# Antibody variants against a bacterial anti-sigma factor antagonist

The target is a bacterial anti-sigma factor antagonist: MAQVNRRTVGDVSIVALTGNITIGVGDVVLRGAVQDELNDGSTKILLDLKNVTTIDSSGIGELVSAYTTATNRGAKLKLVNLPPKIHDILAITQLITVFDVYDTEDEAVKSFA

The starting antibody Fv, numbered sequentially along each chain: VH: QVQLQESGPGLVKPSETLSLTCTVSGFSVSSGKQHWVRQAPGKGLEWLGVIDGDGNTNYNTPFTSRLTISVDTSKNQFSLKLSSVTAADTAVYYCARQFQRAFDHWGQGTLVTVSS VL: EIVLTQSPDFQSVTPKEKVTITCRASQSVNNLLHWYQQKPDQSPKLLIKHATTLESGIPSRFSGSGSGTDFTLTINSLEAEDAATYYCQQTYSSQPTFGQGTKLEIK

A model of the two together, with the target as the first chain:
């Protein structure tokens, strides 16, 4: 089951995802979380994937869709704390280059400046 | 400049429907989240509900059967309907904008009295 | 439901003194805790957002601290115009809630 935990650092909205980002539940949770931040007026969104255990093709598609939607609304969406398994999946599918990915929250937050 | 203004009847009879409109300017009503909050005389703030830019609503649990929040994008307004009112619904009603998770702008409030 | 409990319910304070108002959440709200000032017959006014960020136009004598469950609003060198009721609010959950309020009087 996917869960969302939210906080802010300055004007950066931190959205931490936990669990499986997979078809039917986790992908819907991800979509809703990003849409909610955009509807709240956030322009700097950081997805924290530290506690994500797995991602399937639907979850990957939703990450791309979330990035595209954020960009189209004039916002920036970035990723931090990719677990090695998730990083490898994105690398193999050549989607890792689509996203701005950071190893630490501090680096990611500074990158929005 | 961001502004919100409540309007509607100040007196409503018991068992009838309380209806209020919030007119917004300086931003689109379909952008962000728009809230209704009330305050009974001498009491604290009570959150009633919210509508977002996609038209999704969420209501405070005690009000789910009586409350409707809606939006009219052509008039840049959102509205509140509270059915079957009693004297306990007498309060000042505020509309407020949520921006970056805080309610950064509030209307002046309008007093609604429920009385025979 | 996330319950916010403020302390004290009211306080009478001498001008130029430091005032501290606390807000305790029934569960963690991270830093999505905000403070509002409401003067008699006026709408609430945002003072502090995200626990510690001073809203534009608010005097620097106001400050906020805390995270998780325990939060504090501080007014350094109180002024007569600060007589008001203060509310904390969480927007961490989909059901925003307010504290019961703290009424501040000036002696």
């Amino acid at each position: 089951m996917a869960q969302v935990n939210r906080r802010t650092v300055g004007d950066v909205s931190i959205v931490a995802l936990t669990g499986n980002i997979t078809i039917g539940v986790g992908d819907v949770v991800l979509r809703g979380a990003v849409q909610d931040e955009l509807n709240d007026g956030s322009t700097k969104i950081l997805l924290d994937l530290k506690n994500v255990t797995t991602i399937d093709s639907s979850g990957i598609g939703e990450l791309v869709s979330a990035y595209t939607t954020a960009t189209n609304r004039g916002a920036k969406l970035k990723l931090v704390n990719l677990p090695p398994k998730i990083h490898d999946i994105l690398a193999i599918t050549q989607l890792i280059t689509v996203f701005d990915v950071y190893d630490t929250e501090d680096e990611a937050v500074k990158s929005f400046a | 400049q961001v502004q919100l203004q409540e309007s509607g009847p100040g007196l409503v009879k018991p068992s009838e429907t309380l209806s209020l409109t919030c007119t917004v300017s300086g931003f689109s009503v379909s952008s962000g989240k728009q809230h209704w909050v009330r305050q009974a005389p001498g009491k604290g703030l009570e959150w009633l509900g919210v509508i977002d830019g996609d038209g999704n609503t969420n209501y405070n649990t005690p009000f789910t059967s009586r409350l409707t929040i809606s939006v009219d994008t052509s008039k840049n307004q959102f509205s509140l309907k509270l059915s079957s009112v009693t004297a306990a619904d007498t309060a000042v009603y505020y509309c407020a904008r949520q921006f970056q998770r805080a309610f950064d702008h509030w209307g002046q409030g309008t007093l609604v009295t429920v009385s025979s | 439901e996330i319950v916010l409990t403020q302390s004290p319910d009211f306080q009478s304070v001498t001008p130029k003194e430091k005032v501290t108002i606390t807000c305790r959440a029934s569960q963690s709200v991270n830093n999505l805790l905000h403070w509002y000032q409401q003067k008699p017959d006026q709408s609430p006014k945002l003072l502090i957002k995200h626990a510690t960020t001073l809203e534009s136009g608010i005097p620097s004598r106001f400050s906020g601290s805390g995270s998780g469950t325990d939060f504090t609003l501080t007014i350094n060198s109180l002024e007569a115009e600060d007589a008001a009721t203060y509310y904390c609010q969480q927007t961490y959950s989909s059901q925003p809630t307010f504290g019961q309020g703290t009424k501040l009087e000036i002696k």

Every structure and binding outcome here is predicted by computer rather than measured.

## Heavy-chain F to Y at position 99

Heavy-chain F99, in CDR-H3, rests against the target's G41. What happens when a mutation to Y adds a hydroxyl to its ring?

The candidate ranks far worse than its parent, the best design so far, and cannot be placed on the target with confidence. The site may lack room for a longer, more polar ring.

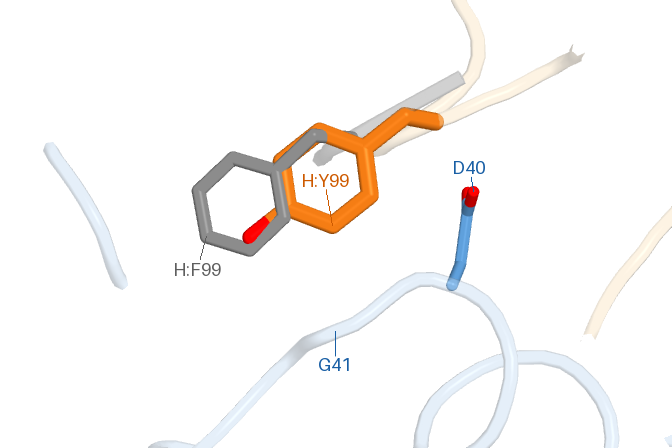
Heavy-chain F to Y at position 99, with the old side chain gray, the new one orange, and target D40 and G41 blue. In every panel, a dashed line is a polar contact in that particular model; only those that persist from model to model count as bonds in the text.

## Heavy-chain K to R at position 33

In CDR-H1, heavy-chain K33 forms a salt bridge with target D36. Can R, which is also positive, do the same job?

This mutation is computed to be strongly unfavorable. No reliable model of the complex emerges, so we can only suspect that the broad guanidinium group fits differently from the compact amine of K.

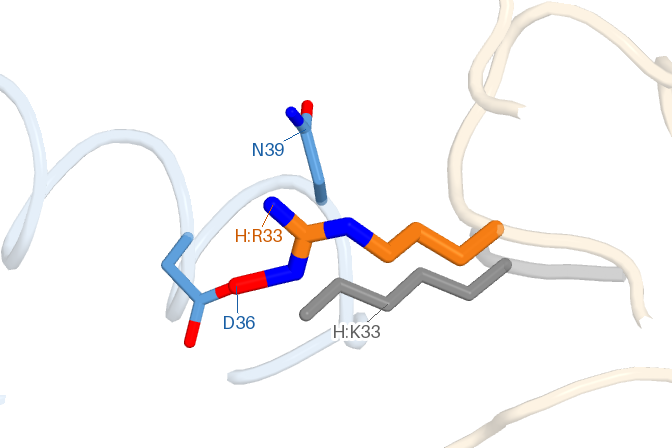
Heavy-chain K to R at position 33, with target D36 and N39.

## Light-chain L to E at position 32

Light-chain L32, in CDR-L1, lies against target R6 and R7. How does a negative E fare beside these positive residues?

It ranks worse than the parent. E32 forms a salt bridge with R6, touches R7 and hydrogen bonds to target T8, while light-chain N31 loses its bond to the T8 side chain. The new interactions may not repay the cost of stripping water from a carboxylate.

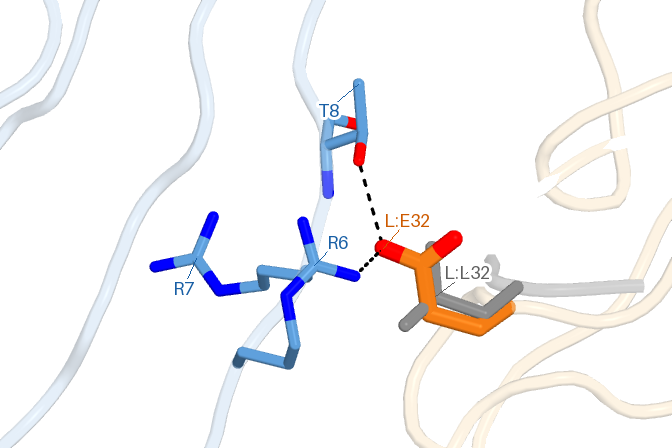
Light-chain L to E at position 32, with target R6, R7 and T8.

## Light-chain N to D at position 30

Light-chain N30 hydrogen bonds to target N5 and the backbone of R6, and leans on R7. What does D, similar in shape but negative, do here?

The prediction is that it does great harm, leaving the binding arrangement uncertain. An amide can donate hydrogen bonds whereas a carboxylate only accepts them, which may be the difference that matters.

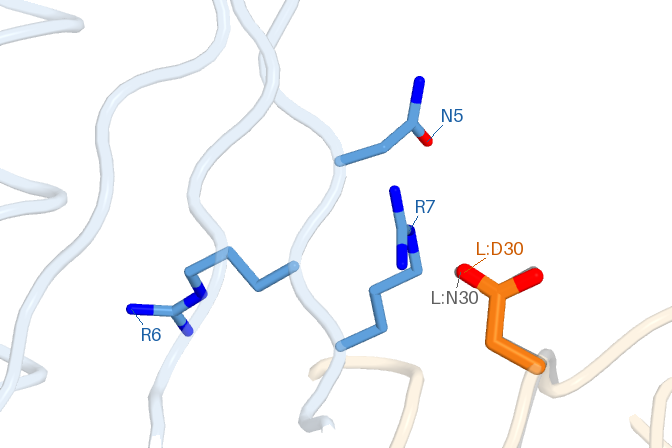
Light-chain N to D at position 30, with target N5, R6 and R7.

## Heavy-chain Q to R at position 100

Heavy-chain Q100, in CDR-H3, hydrogen bonds to target D40 through its own backbone. What follows from giving it the longer, positive side chain of R?

This candidate ranks far better and becomes the parent. R100 keeps the D40 bonds, adds hydrogen bonds to target S13, S42 and the D11 backbone, and settles against D11 and G41. Its reach and hydrogen-bond donors probably explain the gain, which comes although heavy-chain R101 loses its salt bridge with target D36.

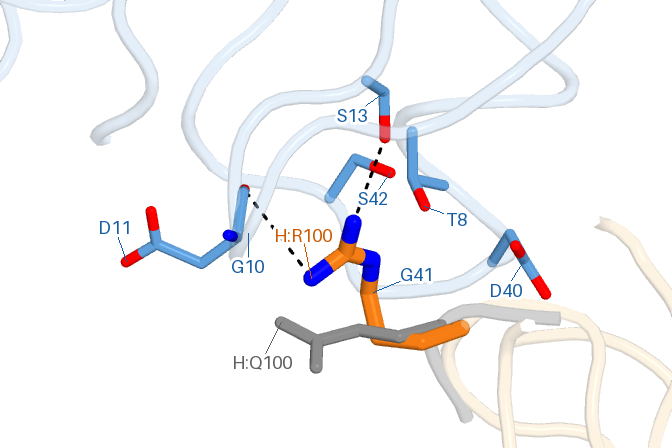
Heavy-chain Q to R at position 100, with target D11, S13, D40, G41 and S42.

## Heavy-chain R to N at position 100

Heavy-chain R100 now engages target D11, S13, D40, G41 and S42. Would the small amide of N suit this polar patch?

The mutation is predicted to be very harmful. N100 retains only the backbone bonds to D40, apparently being too short for the rest. Heavy-chain D54 gains a bond to target N39 and heavy-chain R101 recovers its bridge to D36, but these do not compensate.

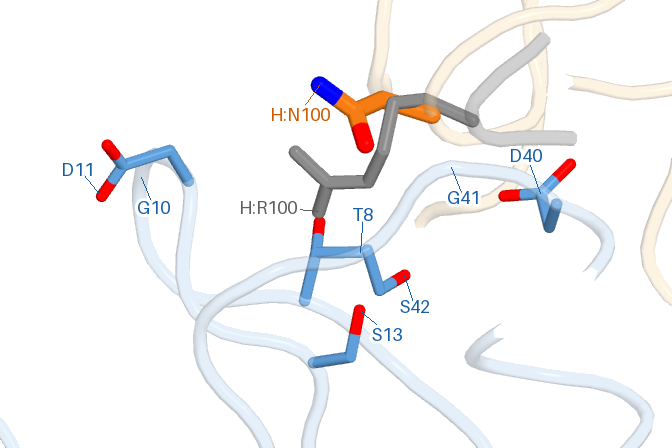
Heavy-chain R to N at position 100, with target D11, S13, D40, G41 and S42.

## Light-chain N to H at position 30

Light-chain N30 still bonds to target N5 and the R6 backbone while touching R7. Can H, whose ring both donates and accepts hydrogen bonds, stand in?

It ranks far worse. H30 keeps only the R7 contact, and other contacts slip, including light-chain L32 against target R6 and heavy-chain R100 against target D11. The ring probably cannot reproduce the amide's geometry.

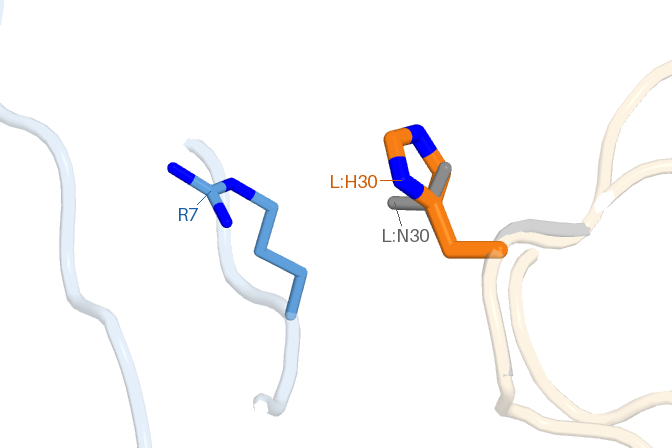
Light-chain N to H at position 30, with target R7 and the old binder superimposed on the new pose.

## Light-chain L to V at position 32

In this parent, light-chain L32 sits against target R6. Does it matter if we shorten it to the likewise nonpolar V?

The change is computed to be highly unfavorable, and no trustworthy pose is available to inspect. Taken with the result for E, it suggests that this position needs both the length and the nonpolar surface of L.

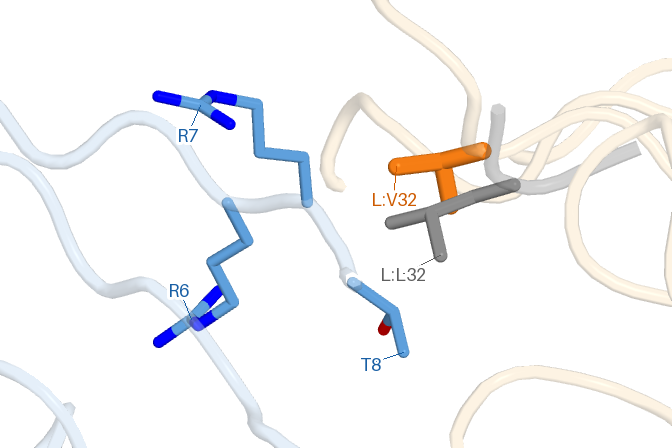
Light-chain L to V at position 32, with target R6, R7 and T8.

## Light-chain N to D at position 31

Light-chain N31 hydrogen bonds to the backbone and side chain of target T8. What does a mutation to D bring at this point in CDR-L1?

It is predicted to be helpful and is carried forward. D31 preserves the T8 bonds and also packs against target R7 and T8. A carboxylate can accept bonds from T8, and the positive R7 nearby plausibly favors its charge. The same substitution thus has opposite effects at neighboring positions.

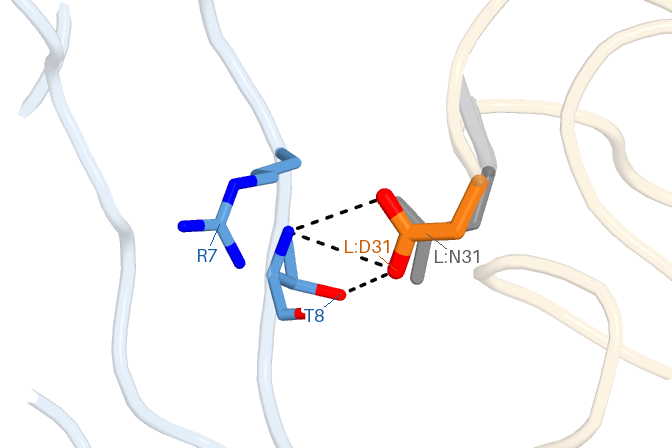
Light-chain N to D at position 31, with target R7 and T8.

## Heavy-chain F to M at position 99

Heavy-chain F99 presents a rigid ring to target G41. How does the flexible, nonpolar M compare?

The candidate ranks better and takes over as parent. M99 still covers G41, while heavy-chain G32 and D54 gain hydrogen bonds to target N39. Heavy-chain R100 gains a bond to the target's G10 backbone, giving up its S42 bond and G41 contact. A pliable side chain may let the loops settle in a way the rings of F and Y do not.

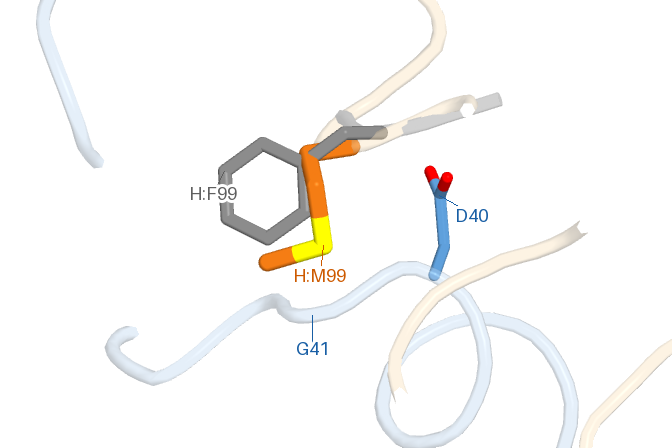
Heavy-chain F to M at position 99, with target D40 and G41.

## Heavy-chain D to H at position 54

Heavy-chain D54, in CDR-H2, hydrogen bonds to N39 on a target helix. Is H a suitable partner for that amide?

The computed effect is unfavorable. H54 only grazes N39, and light-chain D31 loses its contact with target R7. The short carboxylate seems better placed to accept the hydrogen bond.

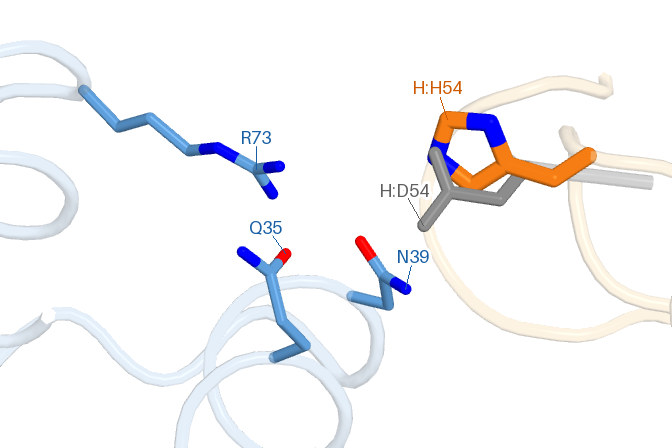
Heavy-chain D to H at position 54, with target Q35, N39 and R73.

## Heavy-chain R to S at position 100

The side chain of heavy-chain R100 now bonds to target S13 and the backbones of G10 and V12, and lies against D11 and S42. What if we substitute the small hydroxyl of S?

The candidate ranks far below the parent. S100 holds only the backbone bonds to target D40, presumably for lack of reach. New contacts with target N39 from heavy-chain K33 and D52 do not make up the loss.

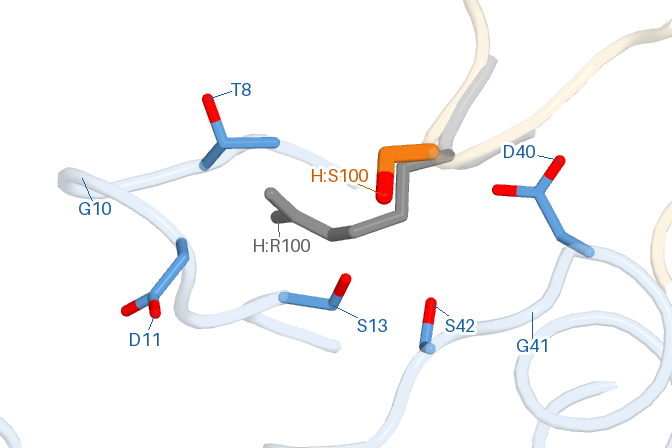
Heavy-chain R to S at position 100, with target G10, D11, S13, D40 and S42.

## Heavy-chain R to K at position 100

Heavy-chain R100 stretches out to bond with target G10, V12 and S13. Is K, also long and positive, interchangeable with it?

K is predicted to be harmful, though less so than S. It keeps the backbone bonds to target D40 and rests on G41 and S42, but makes none of the side-chain hydrogen bonds. Length and charge appear to supply only part of what R offers.

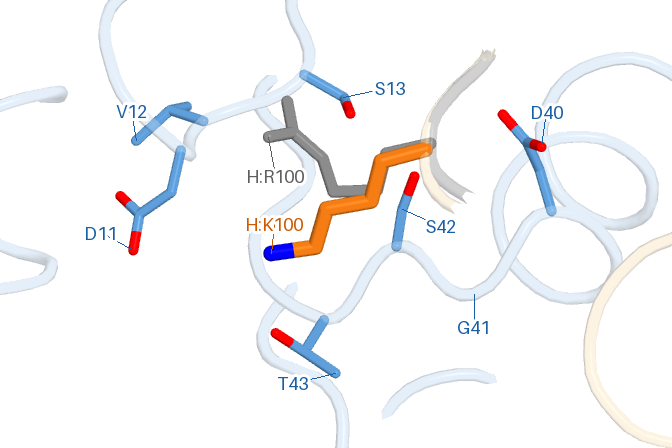
Heavy-chain R to K at position 100, with target V12, S13, D40, G41 and S42.

## Light-chain N to Y at position 30

Light-chain N30 contacts N5, R6 and R7 along a target strand. What would the large ring and hydroxyl of Y do there?

This mutation is computed to be very unfavorable. Y30 bonds to N5 and presses against it, but loses the R6 backbone bond and the R7 contact. As with D and H, the likely problem is that it cannot mimic a small neutral amide.

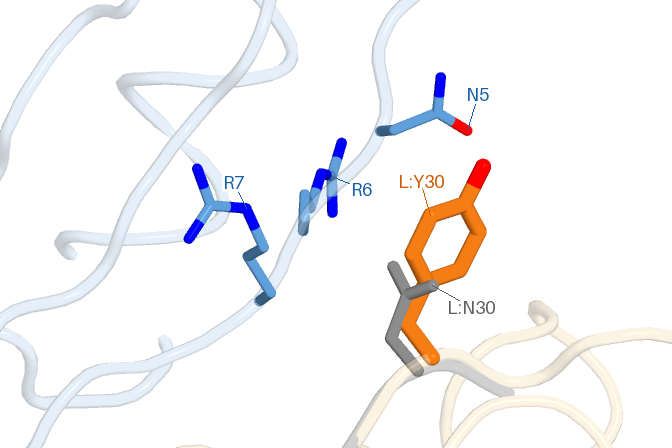
Light-chain N to Y at position 30, with target N5, R6 and R7.

## Heavy-chain Q to H at position 98

Heavy-chain Q98, in CDR-H3, hydrogen bonds to target D40. Can H fill that role?

The candidate ranks far worse, even though H98 bonds to D40 and packs against it. Elsewhere, heavy-chain K33 gains a salt bridge with D40, but heavy-chain G32 and D54 lose their bonds to target N39, and heavy-chain R100 loses a backbone bond to D40. Accommodating the ring may disturb the surrounding network.

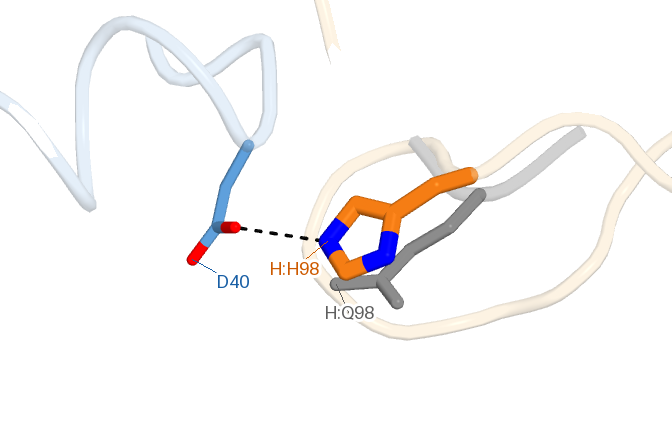
Heavy-chain Q to H at position 98, with target D40.

## Heavy-chain R to N at position 100, alongside M99

Heavy-chain R100 bonds to target G10, V12, S13 and D40. With light-chain D31 and heavy-chain M99 now present, how does N fare?

Once again it is predicted to be very harmful. N100 keeps just the backbone bonds to D40, although heavy-chain D52 picks up target N39. The need for a long side chain seems to hold in both parents.

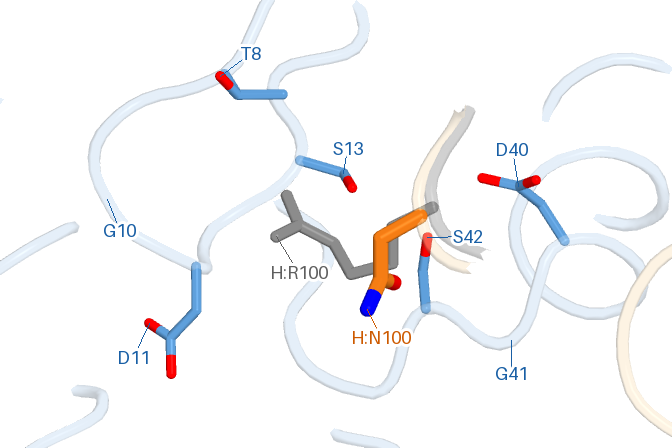
Heavy-chain R to N at position 100, with target G10, D11, S13, D40 and S42.

## Heavy-chain K to W at position 33

Heavy-chain K33 pairs its charge with target D36. What comes of exchanging it for the broad aromatic surface of W?

The result ranks worse. W33 lies against target D40, but the salt bridge is gone, as are the bonds from heavy-chain G32 and D54 to target N39. A slender side chain may matter as well as charge, though the contacts do not explain why R cost more in its own parent.

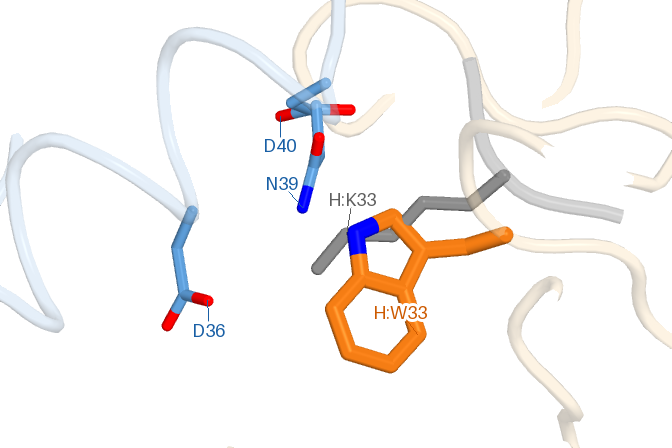
Heavy-chain K to W at position 33, with target D36, N39 and D40.

## Heavy-chain R to P at position 100

Heavy-chain R100 holds target D40 with its backbone and reaches G10 through S13 with its side chain. What happens if P stiffens the loop here?

The mutation is computed to be strongly unfavorable. P100 merely touches D40, without even the backbone bonds that Q, N, S and K make. P has no backbone NH and restricts loop shape, which probably compounds the loss of the long side chain.

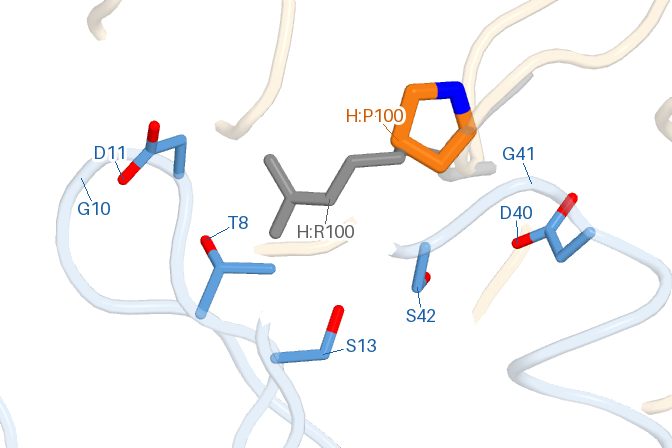
Heavy-chain R to P at position 100, with target G10, D11, S13, D40 and S42.

## The mutations carried forward

The best design combines heavy-chain Q to R at position 100, light-chain N to D at position 31 and heavy-chain F to M at position 99. It ranks far better than the start, and its interface is predicted with confidence.

Its sequence is: VH: QVQLQESGPGLVKPSETLSLTCTVSGFSVSSGKQHWVRQAPGKGLEWLGVIDGDGNTNYNTPFTSRLTISVDTSKNQFSLKLSSVTAADTAVYYCARQMRRAFDHWGQGTLVTVSS VL: EIVLTQSPDFQSVTPKEKVTITCRASQSVNDLLHWYQQKPDQSPKLLIKHATTLESGIPSRFSGSGSGTDFTLTINSLEAEDAATYYCQQTYSSQPTFGQGTKLEIK

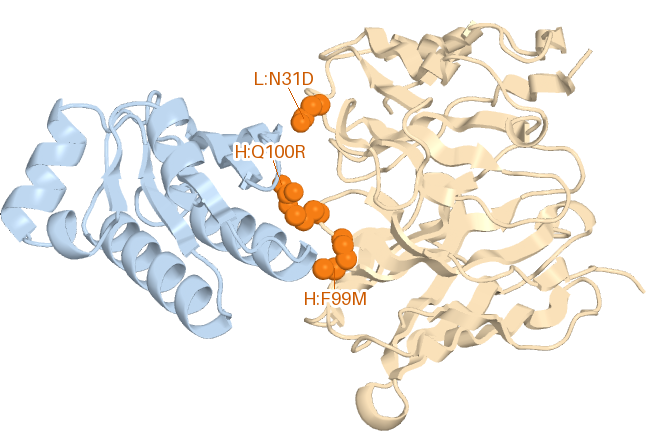
The whole final complex, with the target pale blue, the binder pale orange and the side chains that differ from the start as orange spheres.

## What does this target want from a binder?

In CDR-H3, the predictions favor R at heavy-chain position 100, where the backbone holds target D40 and the side chain reaches G10 through S13. Beside it, they prefer a flexible, nonpolar M99 over target G41 and the amide of Q98 against D40. Heavy-chain R101 forms salt bridges with target D36, E37 and D40, although no candidate tests its importance.

Along the target helix, the models favor the slim, positive heavy-chain K33 facing D36 and a short acceptor, heavy-chain D54, facing N39. Along the target strand from N5 to T8, they favor a neutral amide at light-chain position 30, a carboxylate at 31 and the nonpolar L at 32. Light-chain H50 and Y92 also touch this strand but are untested.

The predictions argue against replacing heavy-chain R100, especially with a short side chain or P, and against rings at heavy-chain positions 33, 54, 98 and 99 or light-chain position 30. They also disfavor acids at light-chain positions 30 and 32, despite the positive target residues nearby. Even conservative swaps, such as heavy-chain K to R at position 33 or light-chain L to V at position 32, rank far worse, so each side chain appears to need the shape as well as the chemistry of its site.